# Shaping a nanobody against a clostridial eL8-family protein

How can a binder grip a surface where charged side chains and amides surround a little exposed hydrocarbon? Covering the hydrocarbon is favorable, but each polar group buried along the way gives up water and needs a new partner. This is the problem posed by the target, a ribosomal protein eL8/eL30/eS12/Gadd45 domain-containing protein from Clostridia. All structures and outcomes here are computed, and none has been tested by experiment.

Target sequence: MVNNQKICGLIGLATKAGKIVAGTDACIQEIEKRNVKLLILAVDASDRTKNTFKEKCKEFNINIYEKLTINEISNSIGKSNKAVLGIKDIGFAKAMNKIINGGEMIG

Starting nanobody (VHH): QLQLQESGPGLVKPSETLSLTCTVSGGSIENENYYWSWIRQPPGKGLEWIGHINYLDFTNYNPSLKNRVTISVDTSKNQFSLKLSSVTAADTAVYYCARTDRRNGAIDSRGQGTLVTVSS

Predicted starting complex, target first:
Amino acid sequence: MVNNQKICGLIGLATKAGKIVAGTDACIQEIEKRNVKLLILAVDASDRTKNTFKEKCKEFNINIYEKLTINEISNSIGKSNKAVLGIKDIGFAKAMNKIINGGEMIG
Amino acid sequence: QLQLQESGPGLVKPSETLSLTCTVSGGSIENENYYWSWIRQPPGKGLEWIGHINYLDFTNYNPSLKNRVTISVDTSKNQFSLKLSSVTAADTAVYYCARTDRRNGAIDSRGQGTLVTVSS
Repeated sequence: MVNNQKICGLIGLATKAGKIVAGTDACIQEIEKRNVKLLILAVDASDRTKNTFKEKCKEFNINIYEKLTINEISNSIGKSNKAVLGIKDIGFAKAMNKIINGGEMIG
Repeated sequence: QLQLQESGPGLVKPSETLSLTCTVSGGSIENENYYWSWIRQPPGKGLEWIGHINYLDFTNYNPSLKNRVTISVDTSKNQFSLKLSSVTAADTAVYYCARTDRRNGAIDSRGQGTLVTVSS
């Protein structure tokens, strides 16, 4: 399985659990409240959006997963046009980080 | 205050896995301001960063060691660990665990270090 499919699956579960925040302004607010444990940033987001979140996440020590498109992120949460998603739960963030750290499925 | 102590075997055979644990006391490993880092100093050489982990299991590794290193954290035991596989004599070093500042990577606190010798 590819890492993007696993991450999208976890995004779907986190969404059902009410443990996500989506969209630029909402994610910034939740980052500043220290509620975001991992940020999902669309590869096809604008340079302005990417720069904003890379600076903010560096300031708050939040890791970024930047491998999904706007469409992939949006579909995973049942929305449209979402370039940015915050994961608000330690458990989901840890599960996603294990996929990110592994990087590969060793066969 | 904060104390870090390395533990593990001081002698490891070539080709085997070096395994160390760092026990953190006087503070919580669940701290978003810090990374939990492994550093080593081969005899007569400078410090070499091995990698770090945060309390959410996110890791970064020295690219020269990346294929052989696993760092993990156990927040329930307030511990983090290092596994370095396929060791050779070049891996003989004093190994330190450290708490490092997330923003600049500076060592905030460091253990006393433990010598690990790779030898037949």

Residues are numbered sequentially along each chain, without an antibody numbering scheme. The target site includes Arg34, Asn61 and Asn63 in loops, Lys37 on a strand, and Glu59, Phe60, Ile90, Ala93, Lys94, Asn97 and Asn101 in helices. Each mutant is made from, and compared with, the template: the best design so far.

## 1. Y35R and F58M

The binder's Tyr35, in CDR1, hydrogen-bonds to target Asn61, while its CDR2 Phe58 rests against target Asn63 and Asn97. What happens when Y35R and F58M replace both rings with flexible chains?

Result: Computed binding goes down, and the starting design remains the template. The mutant has no reliable placement, so its contacts are unknown. Losing either rigid ring may loosen the fit.

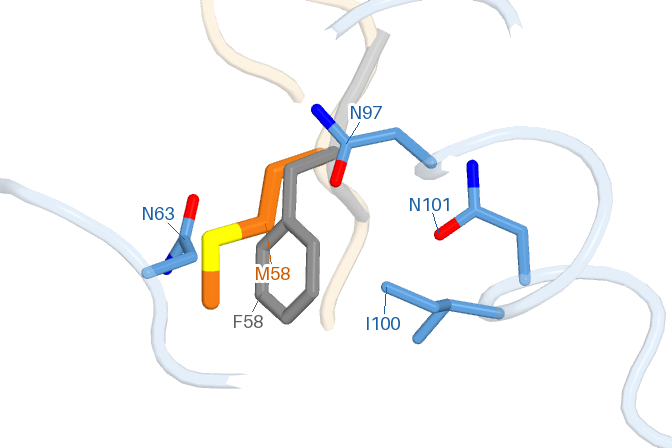
F58M is overlaid on the template's pose, with the old side chain gray, the new one orange, and target Asn63, Asn97, Ile100 and Asn101 blue. Dashes in these pictures mark polar contacts in a single prediction; the description keeps to bonds found in a majority of the models.

## 2. D57H and T59N

In CDR2, Asp57 lies against target Lys94, and both its backbone and binder Thr59 hydrogen-bond to target Asn101. How do D57H and T59N fare?

Result: The pair is expected to reduce affinity and is dropped. No dependable binding geometry emerges. Removing an acid beside a lysine could be costly, but its effect cannot be separated from that of T59N.

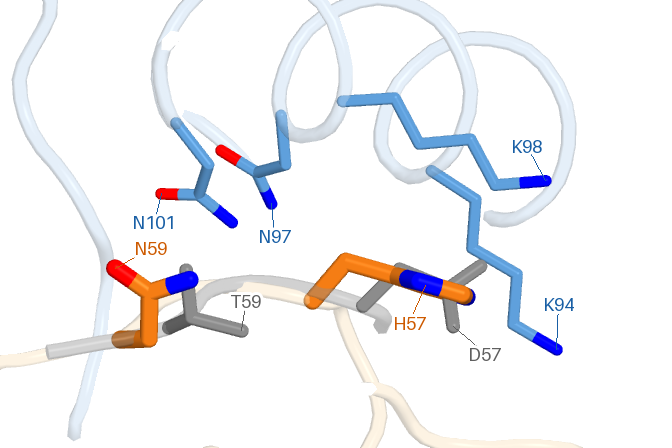
D57H and T59N appear with target Lys94, Asn97, Lys98 and Asn101.

## 3. E32Q and N33D

In CDR1, Glu32 forms a salt bridge with target Arg34, which binder Asn33 only grazes. What follows when E32Q and N33D move the negative charge along by one position?

Result: The modelled interface improves, and this mutant becomes the template. Gln32 trades the salt bridge for a hydrogen bond to the backbone of target Phe60, and Asp33 hydrogen-bonds to target Asn61. An amide can donate hydrogen bonds and a carboxylate accepts them well, so the new order probably matches this polar patch better.

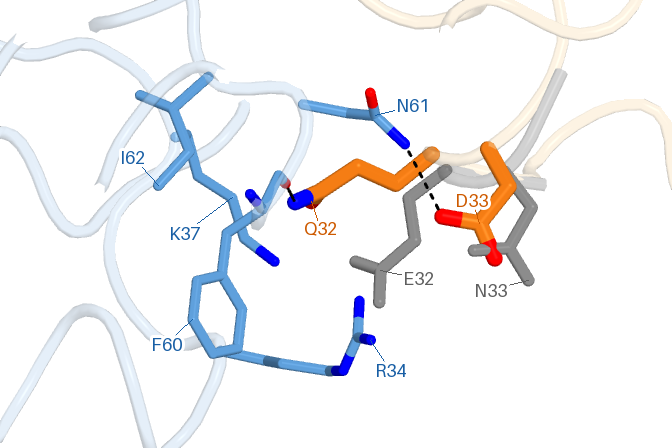
E32Q and N33D are shown near target Arg34, Phe60 and Asn61.

## 4. L56Y, T59N and R102H

CDR2 Leu56 touches target Lys37 and Ile90, with a backbone hydrogen bond to Asn97. Binder Thr59 hydrogen-bonds to target Asn101, and CDR3 Arg102 to target Asn63 and the Asn61 backbone. What do L56Y, T59N and R102H do?

Result: The modelled interface deteriorates, so the template stays. The mutant's position is uncertain. Histidine may lack arginine's reach, or tyrosine may crowd the space that leucine fills.

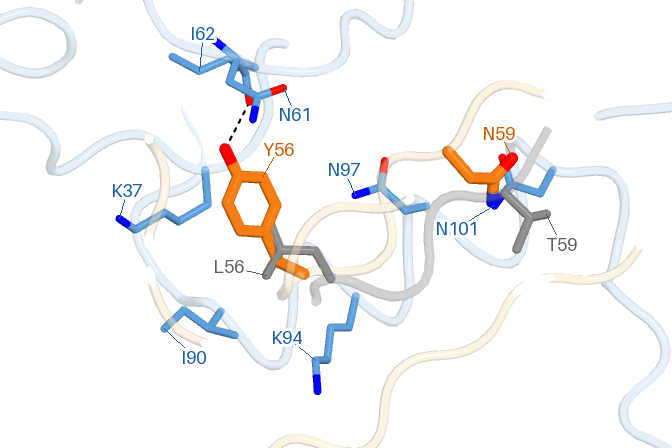
L56Y and T59N are drawn with target Lys37, Ile90, Asn97 and Asn101.

## 5. Q32R, Y55W and F58Y

Binder Gln32 hydrogen-bonds to the backbone of target Phe60. In CDR2, Tyr55 meets target Ile90, and Phe58 meets target Asn63 and Asn97. How does the site respond to the larger side chains of Q32R, Y55W and F58Y?

Result: Computed binding goes down sharply, and the mutant is set aside without a credible docking arrangement. Repulsion between the new arginine and target Arg34 is one possible cause, and tryptophan's bulk is another.

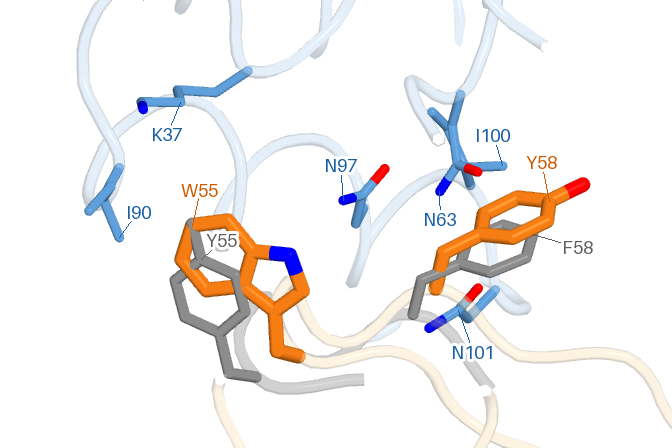
F58Y and Y55W appear beside target Lys37, Asn63, Ile90 and Asn97.

## 6. Q32Y, D57T and T59Y

The binder's Gln32 engages the target's Phe60 backbone, while its Asp57 and Thr59 sit along the helix bearing target Lys94 and Asn101. What is the effect of Q32Y, D57T and T59Y?

Result: The combination is expected to reduce affinity greatly and is not kept. Its contacts cannot be assigned. Large rings may fit poorly where smaller polar groups make hydrogen bonds, and the acid near Lys94 is also gone.

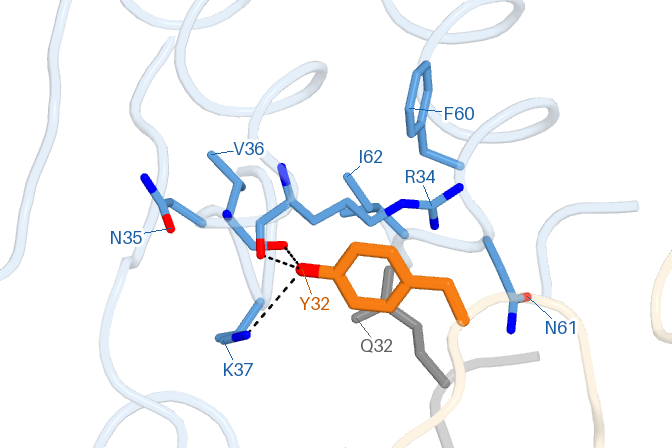
Q32Y is shown with target Arg34, Lys37, Phe60 and Asn61.

## 7. D33K, F58H and R103K

Binder Asp33 hydrogen-bonds to target Asn61, which CDR3 Arg103 just brushes. Binder Phe58 covers target Asn63 and Asn97. Which way do D33K, F58H and R103K move the prediction?

Result: The modelled interface deteriorates badly, leaving the template unchanged. No trustworthy complex is available to explain why, although reversing the charge at position 33 plausibly creates repulsion with target Arg34.

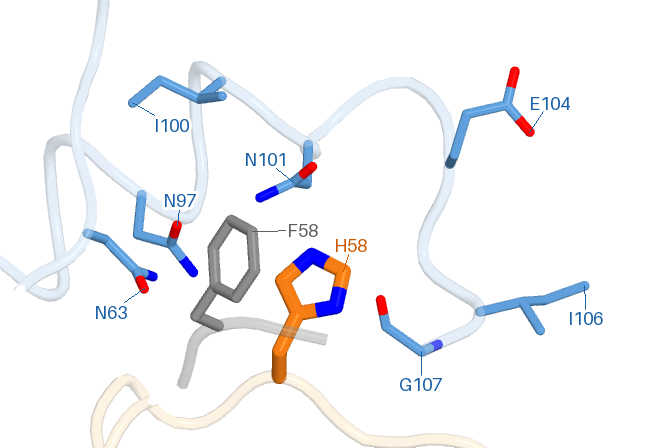
F58H appears with target Asn63, Asn97, Ile100 and Asn101.

## 8. Q32W, L56Q and F58Y

Binder Gln32 contacts the target's Phe60 backbone, Leu56 lies against target Lys37 and Ile90, and Phe58 against target Asn63 and Asn97. What comes of Q32W, L56Q and F58Y?

Result: Computed binding goes down steeply, and the substitutions are discarded. The binder finds no well-defined orientation. A polar amide may be a poor partner for Ile90, though either of the new rings could also contribute.

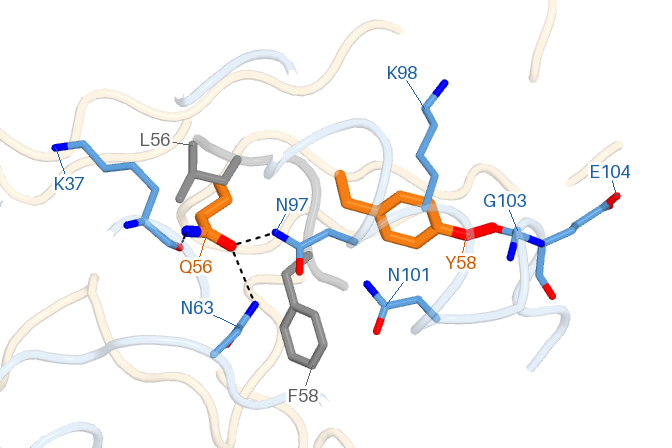
L56Q and F58Y are drawn near target Lys37, Asn63, Asn97 and Asn101.

## 9. Q32L, F58T and T59L

Binder Gln32 and Thr59 hydrogen-bond to target Phe60 and Asn101, respectively, and Phe58 leans on target Asn63 and Asn97. What if Q32L, F58T and T59L rearrange this pattern of polar and nonpolar groups?

Result: The change is expected to reduce affinity substantially, so the template stands. The bound arrangement is unresolved. Leucine side chains cannot form hydrogen bonds and threonine covers less surface than phenylalanine, either of which might matter.

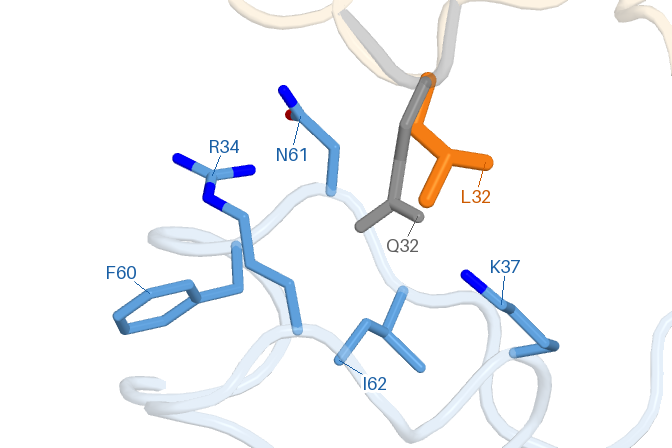
Q32L is overlaid on the template's pose beside target Arg34, Phe60 and Asn61.

## 10. I29V and D57E

CDR1 Ile29 has no lasting contact with the target. Binder Asp57 touches target Lys94 and hydrogen-bonds through its backbone to Asn101. What happens when I29V removes a methylene group and D57E adds one?

Result: The modelled interface deteriorates markedly, and the pair is rejected. The mutant cannot be placed with confidence, and the contacts do not explain so large a loss from such conservative substitutions.

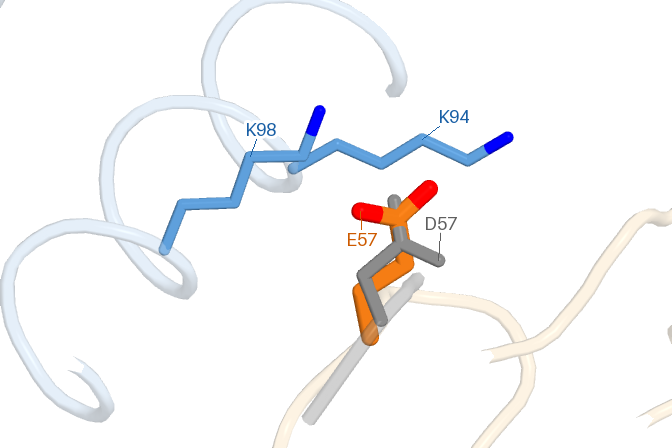
D57E is shown with target Lys94 and Lys98.

## 11. I29V, L56I and N60K

Binder Leu56 rests on target Lys37 and Ile90, whereas binder Ile29 and CDR2 Asn60 make no steady contact. How do I29V, L56I and N60K perform together?

Result: Computed binding goes up strongly, and all three enter the template. Ile56 nestles against target Asn63, Ala93, Lys94 and Asn97, keeping the backbone hydrogen bond to Asn97. Binder Glu30 gains packing with target Ile90 and a salt bridge to Lys94. Binder Asn54 now hydrogen-bonds to target Asn63, which Phe58 no longer touches.

Isoleucine branches closer to the backbone than leucine and may seat the loop better against the helix. Val29 and Lys60 still lack steady contacts but could act indirectly, so the credit belongs to the set.

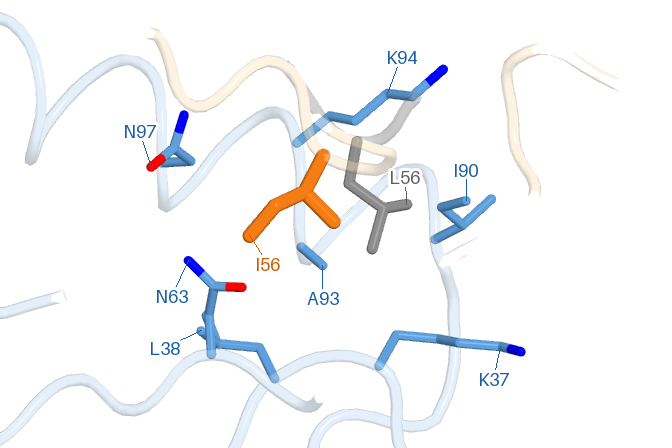
L56I appears among target Lys37, Asn63, Ile90, Ala93, Lys94 and Asn97.

## 12. Y55F, I56L and D57E

Binder Tyr55 now lies along target Lys37 and hydrogen-bonds to the backbones of Lys37 and Asn63. Binder Ile56 sits between target Asn63 and the Ala93 helix, with Asp57 against target Lys94. What do Y55F, I56L and D57E bring?

Result: They are expected to reduce affinity considerably and are not retained. Phe55 touches target Ile90 but lacks tyrosine's hydrogen bonds. Leu56 keeps its backbone bond yet packs only against target Ala93, Glu57 scarcely meets the target, and binder Glu30 leaves Ile90. Poorer anchoring and thinner packing probably combine.

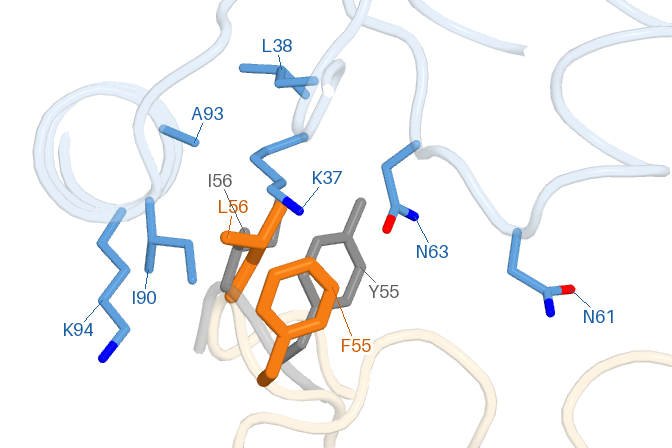
I56L and Y55F are drawn with target Lys37, Asn63, Ile90 and Ala93.

## 13. E30Q, Y55Q and I56H

CDR1 Glu30 pairs with target Lys94, binder Tyr55 bonds to the target backbone, and Ile56 packs around target Ala93. Where do E30Q, Y55Q and I56H lead?

Result: Computed binding goes down by a wide margin, and the template holds. With no convincing placement, the cause can only be inferred: the mutant gives up a salt-bridging charge, an aromatic ring and a branched hydrocarbon at once.

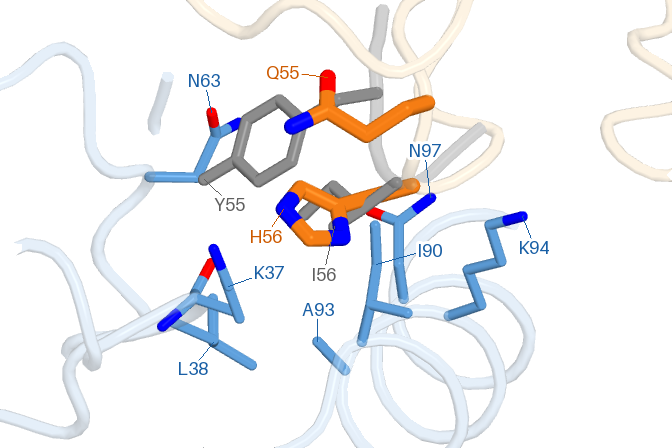
I56H and Y55Q are overlaid on the template's pose near target Lys37, Asn63, Ala93 and Lys94.

## 14. Y55W and F58V

Binder Tyr55 engages target Lys37 and Asn63, while Phe58 now contacts target Asn97 and Met105. What follows when Y55W enlarges one side chain and F58V shrinks the other?

Result: The modelled interface deteriorates severely, and neither substitution is kept. The new contacts are uncertain. Tryptophan probably cannot reproduce the bonding geometry of tyrosine's hydroxyl, and valine may be too short to pack well.

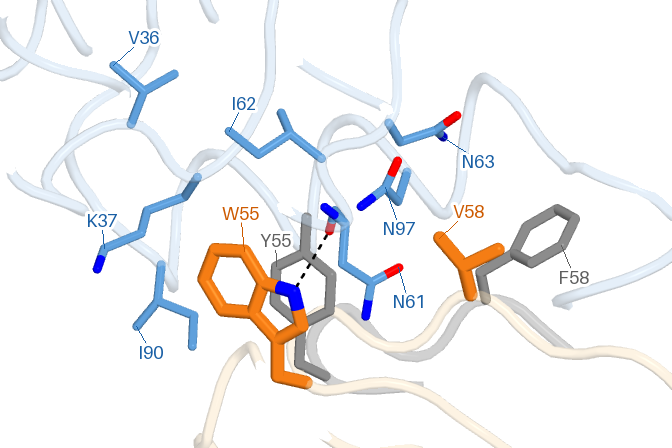
Y55W and F58V appear with target Lys37, Asn63, Ile90 and Asn97.

## 15. Y55F and R102K

Binder Tyr55 hydrogen-bonds to the target backbone at Lys37 and Asn63, and binder Arg102 to target Asn63 and the Asn61 backbone. Y55F keeps the ring and R102K keeps the charge. What is the outcome?

Result: The pair is expected to reduce affinity sharply and is abandoned. Phe55 packs against target Lys37 and Ile90 without the hydrogen bonds. Lys102 holds target Asn61 but misses Asn63. Binder Phe58 regains contact with Asn63, while framework Thr75 loses its hydrogen bond to target Lys94. Specific hydrogen bonds seem to matter beyond ring shape and charge, though neither substitution is tested alone.

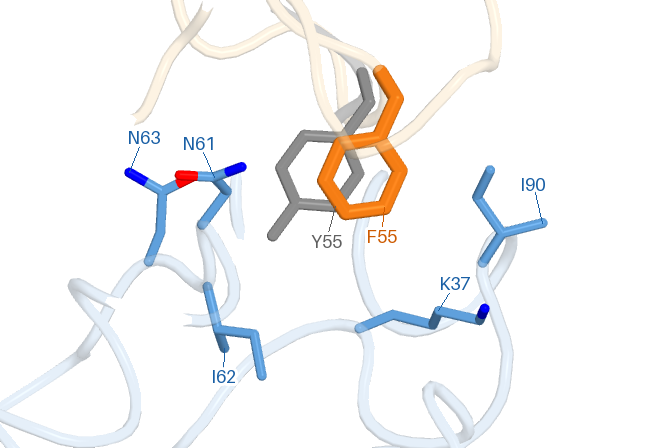
Y55F is shown beside target Lys37, Asn61, Asn63 and Ile90.

## 16. Q32L and T59M

Binder Gln32 still hydrogen-bonds to the target's Phe60 backbone, while binder Thr59 now only skims target Asn101. How do the nonpolar replacements Q32L and T59M fare?

Result: Computed binding goes down heavily, and the template is retained. No clear binding mode emerges. Losing the glutamine's hydrogen bond would fit both mutants containing Q32L, but both also alter position 59.

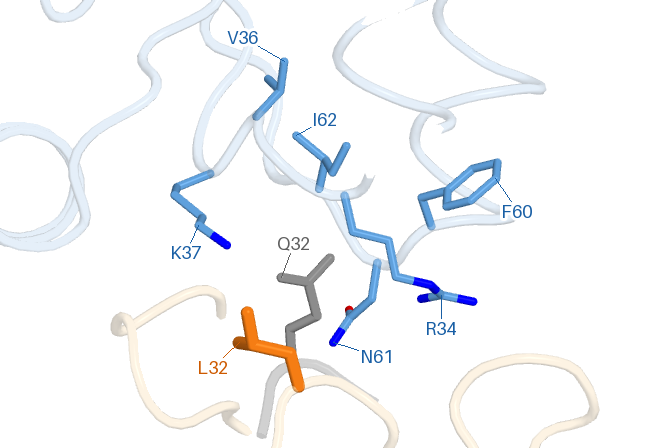
Q32L is drawn with target Arg34, Lys37, Phe60 and Asn61.

## 17. D57E, F58L and N104S

Binder Asp57 touches target Lys94 and makes a backbone hydrogen bond to Asn97. Binder Phe58 meets target Asn97 and Met105, and CDR3 Asn104 has no persistent contact. What do D57E, F58L and N104S do?

Result: The set is expected to enhance affinity and is carried forward. Glu57 loses the backbone bond but adds a salt bridge to its packing with target Lys94. Leu58 keeps contact with target Asn97, and Ser104 remains unengaged. The longer acid plausibly reaches the lysine's charge more easily. However, D57E also occurs in mutants 10 and 12, so any benefit appears to depend on the surrounding sequence.

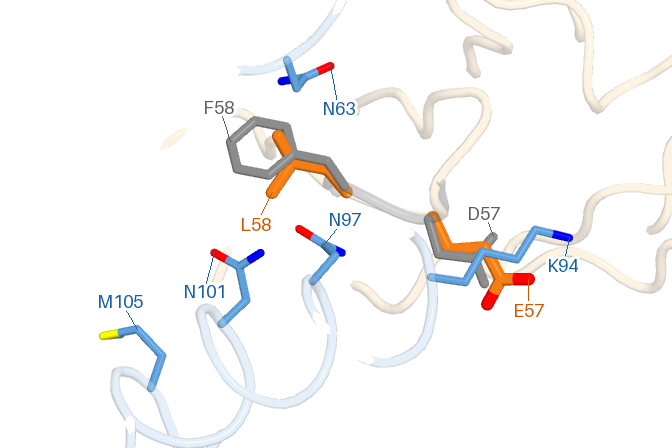
F58L and D57E appear with target Asn63, Lys94, Asn97 and Met105.

## What this target wants from a binder

Mutant 17 is the best design overall, with computed binding far above that of the start. It carries I29V, E32Q, N33D, L56I, D57E, F58L, N60K and N104S, and its interface is predicted with confidence.

Final sequence: QLQLQESGPGLVKPSETLSLTCTVSGGSVENQDYYWSWIRQPPGKGLEWIGHINYIELTKYNPSLKNRVTISVDTSKNQFSLKLSSVTAADTAVYYCARTDRRSGAIDSRGQGTLVTVSS

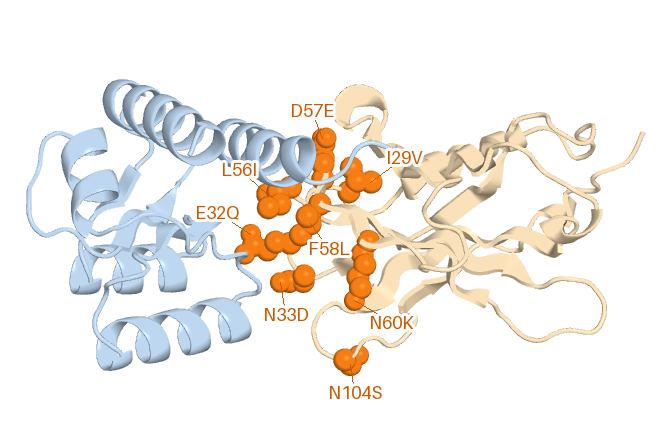
The final complex shows the target in pale blue and the binder in pale orange, with side chains that differ from the start as orange spheres.

At the center of the interface, the predictions favor a tyrosine at binder position 55, to pack against target Lys37 and hydrogen-bond to the target backbone. Beside it they favor branched hydrocarbons, with Ile56 against the helix around target Ala93 and Leu58 on target Asn97. They also favor acids facing the target's positive charges: Glu30 and Glu57 pair with target Lys94, which also hydrogen-bonds to binder Thr75, and Asp33 pairs with target Arg34.

Along the target's stretch from Glu59 to Asn63, the preferred partners make hydrogen bonds. Binder Gln32 and Arg103 meet the backbone, Asp33 meets target Asn61, Asn54 meets target Asn63, and Arg102 spans both asparagines.

The predictions disfavor mutants that replace binder Tyr55 or Arg102, put bulky or nonpolar groups at positions 32 and 59, reverse the charge at 33, or make 56 polar or aromatic. Because every mutant combines substitutions, these preferences are best supported as a package: compact nonpolar packing, surrounded by well-matched hydrogen bonds and complementary charges.